# Shaping a minibinder interface with a Pyrobaculum DUF2203 protein

The starting design is a 92-residue helical minibinder that lies across the helices, strands and loops of its target, a DUF2203 domain-containing protein from *Pyrobaculum*. All structures and binding effects described here are computed, and none has been measured in a laboratory.

Target sequence: MRLFTLKEANEIIKELRPLLLPVVQTARRWDSLTPQEMEEMERQAEWLLKAAAEMGFIIRDFVNGIVDFPAVTKNGEFVYLCWKVDEPEVMFYHGPEGFRGRRRINPELFQ

Starting binder: RRRRRRRRRRRRRREEEVRERIERYIHEIINLKIRIADDPDDEATYARLRRVISEMFEFAKENAPDLGPLTKDNRRFKFLLLFFTFSDFLSQ

Computed backbone of the complex, before any changes:
């Protein structure tokens, strides 16, 4: 399992946001999609899932654009750096409790 | 000939009903996911989201033969189930 630094995660989201945001926006208007729009959204999301798997990060949710990066704190604790696509940068992390329990990143725990 | 046409119409009607039910689940799931992201402490909405996803999953399993176009396009069916039902953003 690949572990990400905060810097690496923040570099990846610069490239990920312009690809993920349109998928999220399209998914939220699901009821109004043409067949062509649905096919394109599916293709884009499949490509993103493949890219995420190859790079080692996890797209958790296409409705809100939630992405997790496996990481380790300075204390050796395994966590996920957590980003939602409408957020300007990676600002939160969580353990197994998931998105609902995410906490703001503390500089003392991450580099 | 009449029997074949009746069977085709009944199958198509059943496929449409199953598809409509899945679309209703998807719509509700989308709305619940948006609400949870906006208010993560809403335990009632969280519980409902998990229940609706479970119900959709059970419905899809029980009605897989009648999913019609969704099952004929295995990529689209697999994507819809993965895209809208498998959500790990609330808990791991």
């Amino acid at each position: 399992m690949r572990l990400f630094t905060l810097k690496e995660a923040n570099e990846i989201i610069k490239e990920l946001r312009p690809l993920l945001l349109p998928v999220v926006q399209t998914a939220r208007r699901w009821d109004s999609l043409t067949p062509q729009e649905m096919e394109e959204m599916e293709r884009q999301a499949e490509w993103l899932l493949k890219a995420a798997a190859e790079m080692g990060f996890i797209i958790r949710d296409f409705v809100n654009g939630i992405v997790d990066f496996p990481a380790v704190t300075k204390n050796g604790e395994f966590v996920y750096l957590c980003w939602k696509v409408d957020e300007p940068e990676v600002m939160f992390y969580h353990g197994p409790e998931g998105f609902r329990g995410r906490r703001r990143i503390n500089p003392e725990l991450f580099q | 000939r009449r029997r074949r046409r009746r069977r085709r119409r009944r199958r198509r009607r059943r496929e449409e009903e199953v598809r409509e039910r899945i679309e209703r689940y998807i719509h509700e799931i989308i709305n619940l996911k948006i609400r949870i992201a906006d208010d993560p402490d809403d335990e009632a909405t969280y519980a409902r989201l998990r229940r609706v996803i479970s119900e959709m999953f059970e419905f899809a399993k029980e009605n897989a033969p009648d999913l019609g176009p969704l099952t004929k396009d295995n990529r689209r069916f697999k994507f819809l189930l993965l895209f809208f039902t498998f959500s790990d953003f609330l808990s791991q």

Binder helices 1 and 3 surround target W30 with E23, I26, I30, L80 and F84. Along helix 1, H27 hydrogen-bonds to target D31 and K33 forms a salt bridge with target D61. In helix 3, R76 pairs with target E42, while F83 rests against target A27, A45 and F62. Binder I36, P40, Y46 and L90 gather around target R100, and binder F89 lies against target D61 and F99.

Each step makes one or more replacements in the parent sequence, meaning the best design so far, and is judged against it.

## The target's strands and neighboring loops

The first step, F89H, underperforms the starting design in silico. In the binder's C-terminal loop, phenylalanine offers a nonpolar ring to target D61 and F99. Histidine is smaller and more polar, and may be a poorer partner for F99, although the variant's placement is too uncertain to show this.

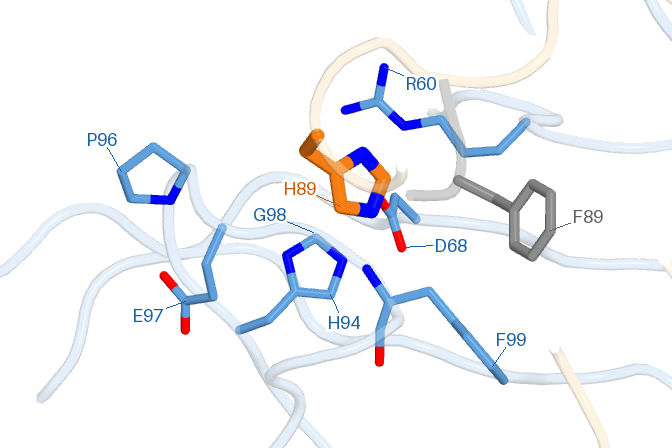
F89H, laid onto the earlier design's pose near target R60, D68 and F99, with the old side chain gray, the new one orange and target residues blue. These views use one predicted model apiece and draw its polar contacts as dashes; a bond that most other predictions lack is treated as absent in the text.

For K33R/F83E, the predicted effect is negative. Binder K33 pairs with target D61, touches V63 and makes a backbone-mediated hydrogen bond to N64. Arginine preserves its charge, whereas glutamate at binder position 83 brings a charge to a nonpolar patch. The latter looks more disruptive, but this step cannot separate the replacements and yields no reliable pose.

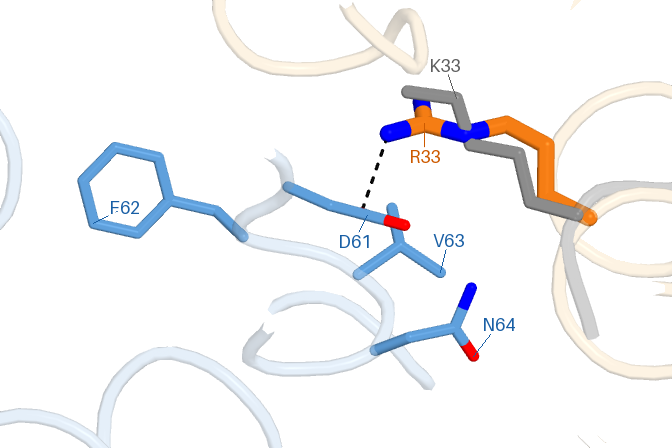
K33R beside target D61, F62, V63 and N64.

L90V has an essentially neutral predicted effect. The leucine in the binder's tail reaches target R100, while the shorter valine makes no lasting contact, which suggests that this interaction contributes little. The parent sequence keeps leucine.

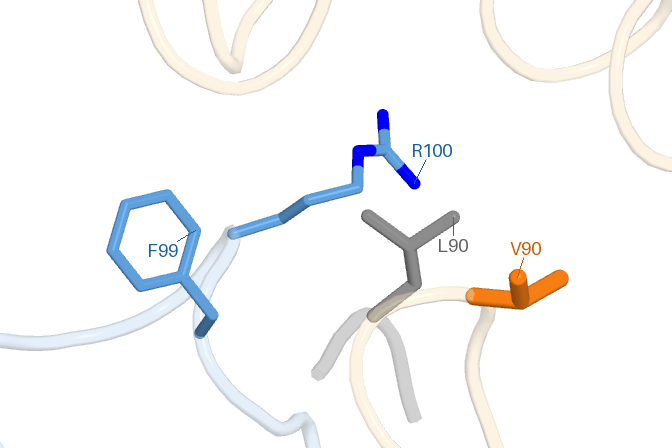
L90V near target F99 and R100.

## The surfaces around target R100 and W30

Y46E, in binder helix 2, underperforms in silico. Glutamate might seem a natural partner for target R100, but the variant cannot be placed with confidence. Tyrosine lies against that arginine, and its broad surface may matter more here than an opposite charge.

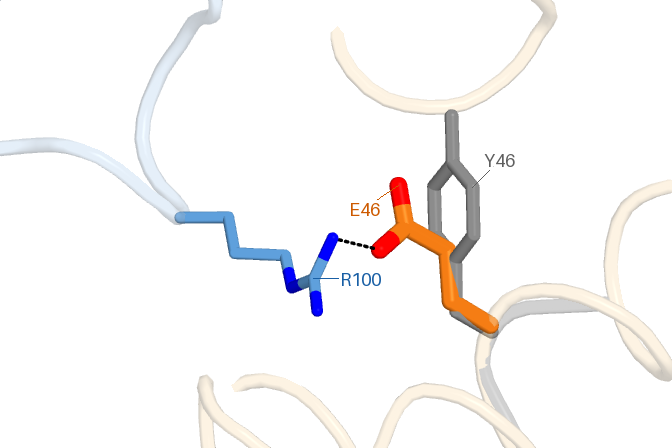
Y46E next to target R100.

The predicted effect of I34S/L80Y is strongly negative. In the parent sequence, I34 of helix 1 touches target R28 and V63, and L80 of helix 3 touches target W30. Serine removes nonpolar surface, while tyrosine adds bulk beside a large indole ring. Either could be responsible, and no dependable pose emerges.

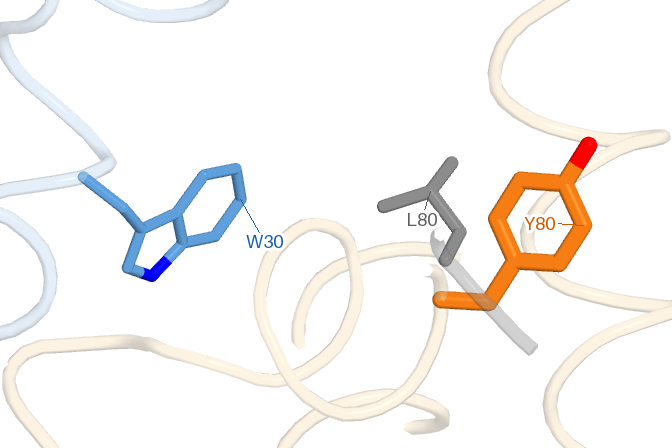
L80Y next to target W30.

Y46L/L80G outperforms the parent sequence in silico and takes its place. Leucine at binder position 46 maintains the contact with target R100. Glycine at 80 only grazes target W30, but binder R76 and F79 now reach that tryptophan. Removing a side chain may let its neighbors settle closer, though the gain cannot be assigned to either replacement alone.

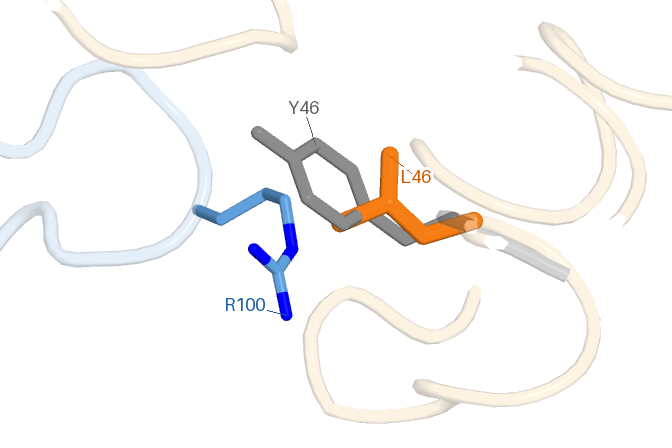
Y46L beside target R100.

With L46Y/L82F the predicted effect is positive, and both replacements are carried forward. The restored tyrosine meets target R100 as leucine did, so leucine is not required there. Binder position 82, in helix 3, has no persistent target contact before or after, and binder F84 loses touch with target A27. These contacts do not explain the improvement.

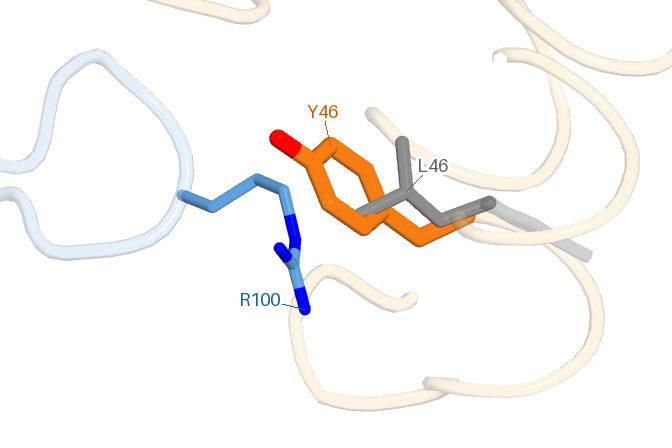
L46Y beside target R100.

## Binder helix 3 against the target's helices

R76M underperforms by a wide margin in silico. In this parent sequence, binder R76 lies along target W30 and M38 and hydrogen-bonds to the W30 backbone. Methionine keeps the nonpolar contacts but cannot donate that bond. Binder E23 also loses its hydrogen bond to target W30, and binder F83 parts from target A45. A long side chain alone appears insufficient.

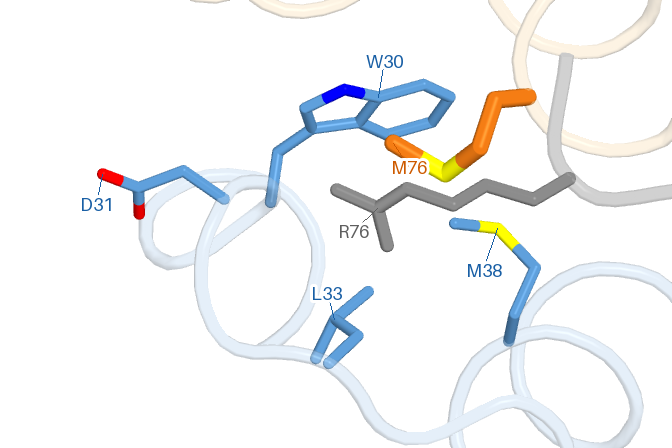
R76M among target W30, D31, L33 and M38.

Replacing the same arginine with alanine, R76A, has a large negative predicted effect. The methyl group scarcely reaches target W30, giving up both the hydrogen bond and the contact with target M38. The salt bridge between binder R75 and target E42 disappears too. Taken with methionine, this suggests that the position benefits from arginine's combination of reach and a charged, hydrogen-bonding tip.

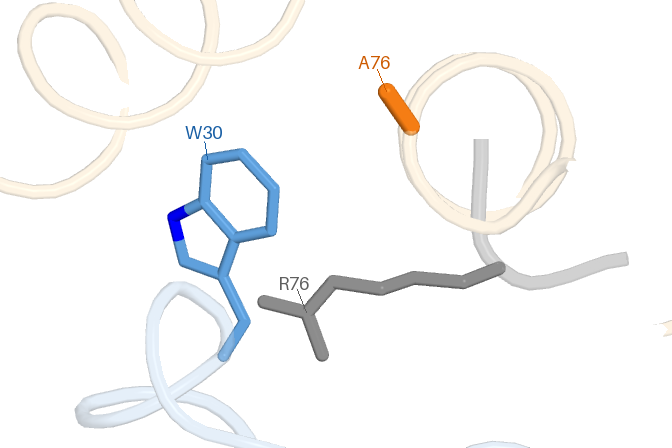
R76A near target W30, with the old binder laid onto the new pose.

F83E, now made alone, underperforms severely in silico. The binder's phenylalanine sits against target A45 and F62, where a carboxylate would probably shed water without finding a compensating partner. The variant has no trustworthy pose. This replacement could account for the earlier K33R/F83E result, although the parent sequence differs and the effect of K33R remains unknown.

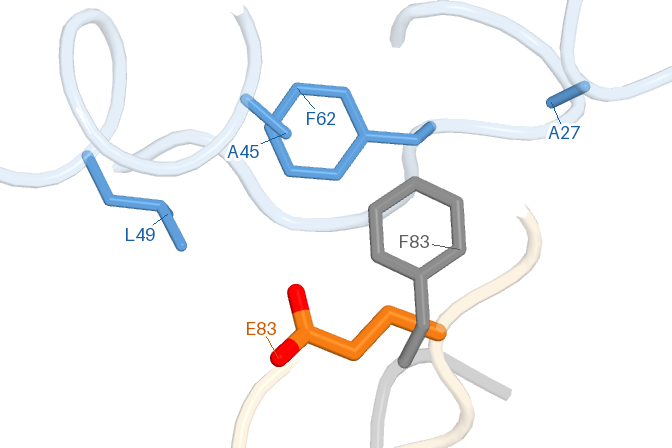
F83E, laid onto the earlier design's pose, among target A27, A45, L49 and F62.

R75P outperforms in silico and becomes the new parent sequence. Binder position 75 trades a salt bridge with target E42 for contact with target P35. In helix 1, E23 and H27 gain packing against target W30, and I30 reaches target A27. Binder E23 is also no longer close to the like-charged target D31. The hydrogen bonds from binder E23 to target W30 and from binder R76 to its backbone are lost, so neither appears indispensable. Proline is often tolerated near the start of a helix, and here it may encourage a closer overall fit.

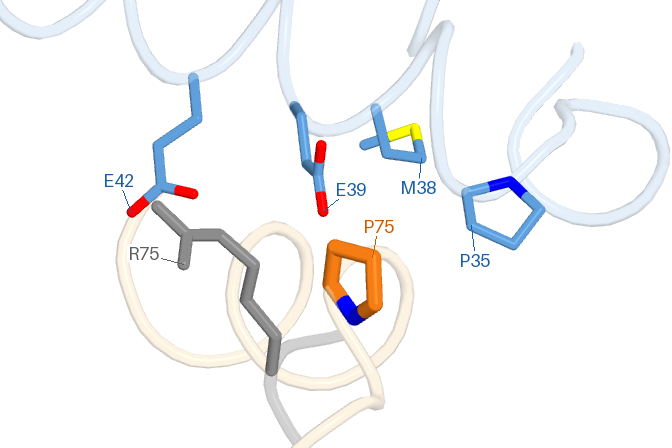
R75P near target P35, M38, E39 and E42.

The predicted effect of F83L is negative. Phenylalanine now spans target A45, L49 and F62, whereas leucine touches only target A27. Binder F82 and F86 take over the vacated contacts, but binder I30 and F84 lose target A27, and binder F79 loses target A45. Since glutamate and leucine both fall short, the patch probably needs the size and shape of the ring as well as its hydrophobicity.

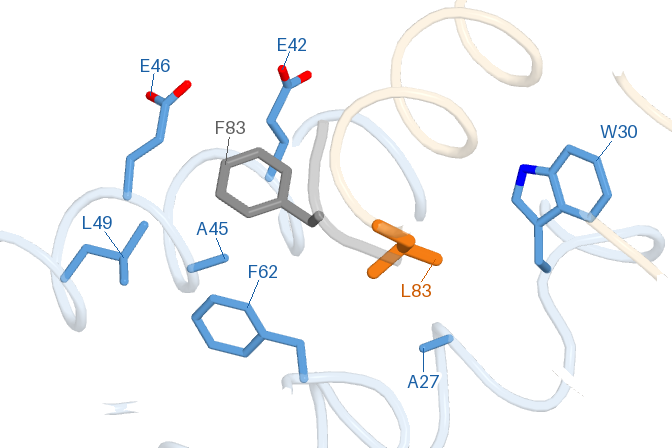
F83L among target A27, A45, L49 and F62.

## Binder helices 1 and 3 and the adjoining loops

H27N/P40I has a strongly negative predicted effect. In binder helix 1, asparagine still touches target W30 but lacks histidine's hydrogen bond to target D31. In the following loop, isoleucine meets target F99, abandoning the packing and backbone hydrogen bond that proline makes with target R100. Separate polar anchors are lost together, so their individual costs are unresolved.

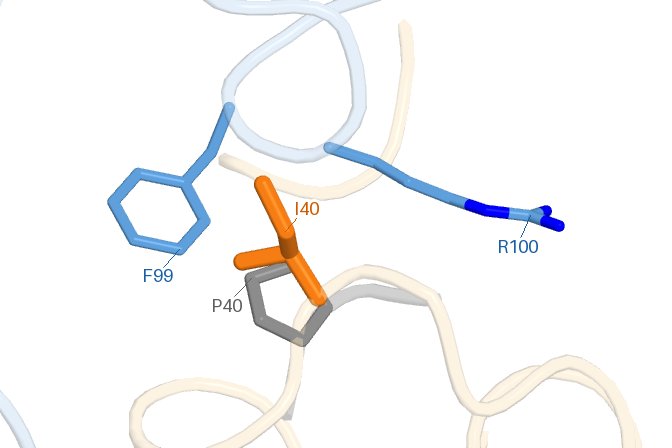
P40I near target F99 and R100.

In silico, G80V greatly underperforms the parent sequence. Valine makes fuller contact with target W30 than glycine does, yet other interactions fall away: binder I30 with target A27, the backbone hydrogen bond of binder R76 to target W30, and a salt bridge between binder D88 and target R60. A branched side chain may hold helix 3 away from the surface. That reading is consistent with the earlier results involving leucine and tyrosine at this position.

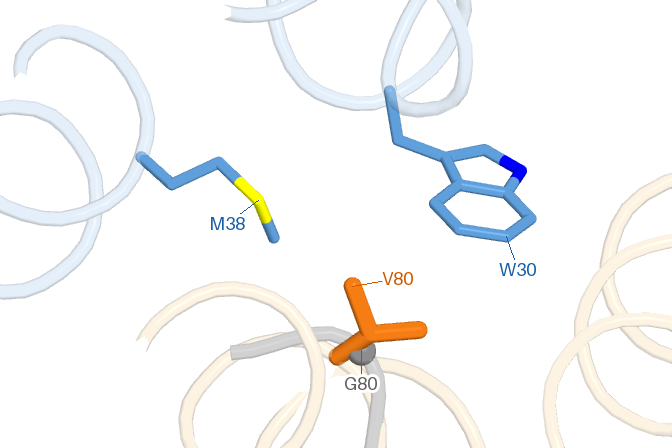
G80V beside target W30 and M38.

For A37V/R76Y, the predicted effect is large and negative. Valine, in binder helix 1, retains alanine's contacts with target N64 and F99 and adds K84. Tyrosine finds no stable partner, whereas binder R76 engages target W30 and M38 and, in this parent sequence, forms a salt bridge with target D31. Binder I30, F79 and F83 also lose packing. The earlier replacements at 76 make the loss of arginine a likely cause, but valine's share is unknown.

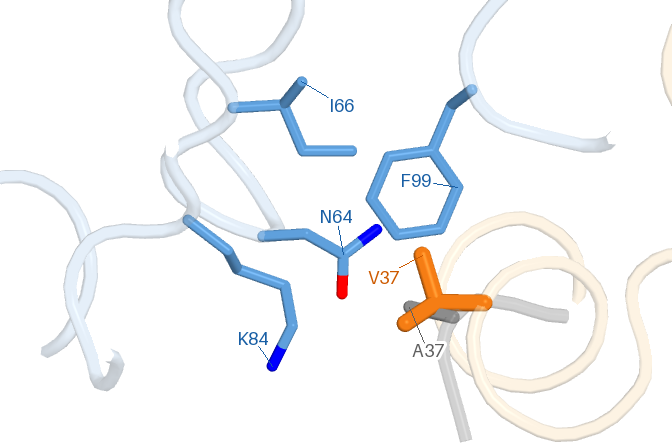
A37V among target N64, I66, K84 and F99.

I30M underperforms heavily in silico. From binder helix 1, isoleucine fits among target A27, W30 and V63. Methionine is also nonpolar, but it is longer, unbranched and more flexible. Shape probably matters in this space, though the variant's pose is too uncertain to reveal a specific clash.

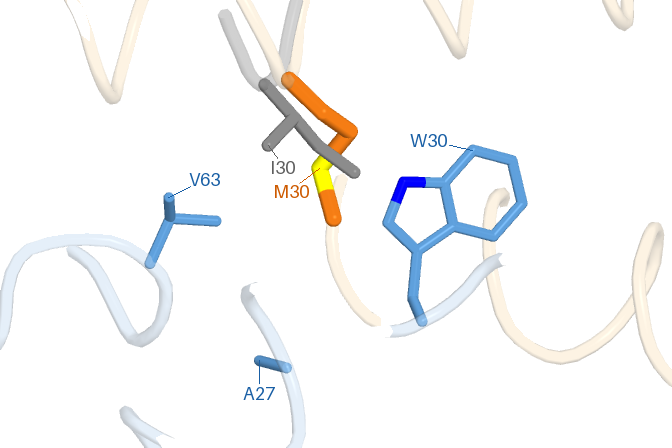
I30M among target A27, W30 and V63.

The predicted effect of K78M is strongly negative. In binder helix 3, lysine lies against target E42 and forms a salt bridge with it, while methionine keeps no regular target contact. Binder L90 regains target R100, but binder I30 loses target A27 and binder F83 loses target A45. With R75 already replaced, K78 may be especially valuable as the partner for this glutamate.

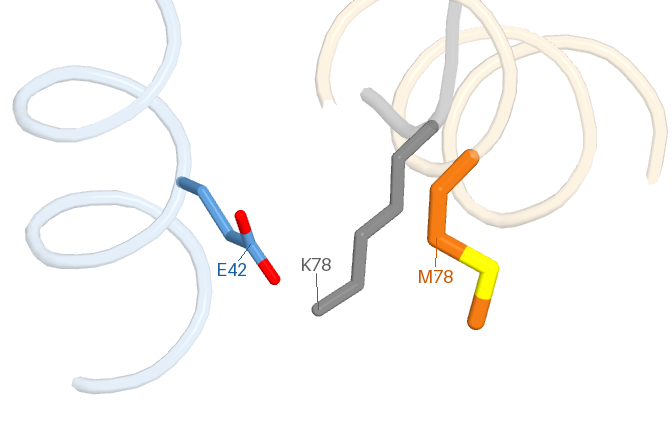
K78M next to target E42.

## The binder's tail beside target F62

F86Q outperforms the parent sequence in silico and is kept. Phenylalanine at this binder loop position only brushes target D61, whereas glutamine hydrogen-bonds to the backbone of target F62. Binder K33 gains packing against target D61, and binder Q92 gains a main-chain hydrogen bond with target P96, although binder I34 loses target V63. An amide that satisfies a backbone group seems more useful here than a ring with little to rest against.

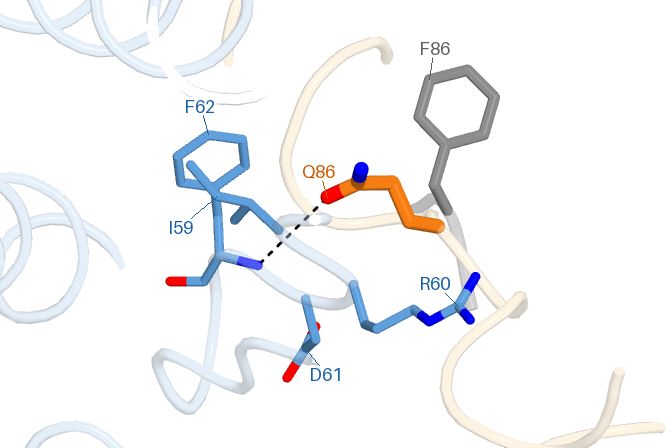
F86Q beside target I59, R60, D61 and F62.

## The complete interface

The best design overall carries R75P/L80G/L82F/F86Q relative to the start. It far outperforms the starting design in silico, and its interface is predicted with confidence.

Final binder: RRRRRRRRRRRRRREEEVRERIERYIHEIINLKIRIADDPDDEATYARLRRVISEMFEFAKENAPDLGPLTKDNPRFKFGLFFFTQSDFLSQ

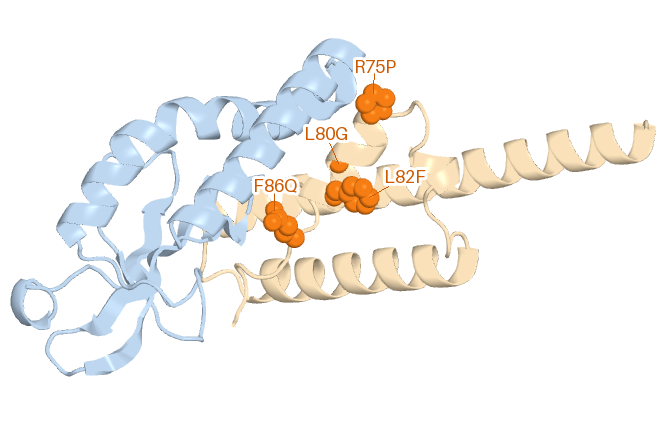
The final complex, with the target pale blue, the binder pale orange and the side chains that differ from the start shown as orange spheres.

## What this target asks of a binder

The predictions favor a closely fitted nonpolar center around target W30, A27 and V63. Binder I30 supplies a compact, branched side chain there, supported by I26 and F84, while glycine at binder position 80 appears to leave room for the tryptophan. The adjacent patch of target A45, L49 and F62 is best served by phenylalanine at binder position 83, with binder F79 covering target M38 through A45. Along the target's F99 and R100, the predictions favor phenylalanine at binder position 89 and an uncharged packing residue such as tyrosine at 46.

Around this center, they favor well-placed polar groups: arginine at binder position 76 near target W30 and D31, lysine at 78 for target E42, and glutamine at 86 for the backbone of target F62. Proline suits binder position 75, opposite target P35. Binder H27, K33 and P40 also make polar contacts, though none is tested alone.

The predictions argue against glutamate at binder positions 46 and 83, histidine at 89, added bulk at 80, and removal of the positive charge at 76 or 78. Even conservative nonpolar replacements at 30 and 83 are disfavored, so a side chain should match the shape of its site as well as its chemistry.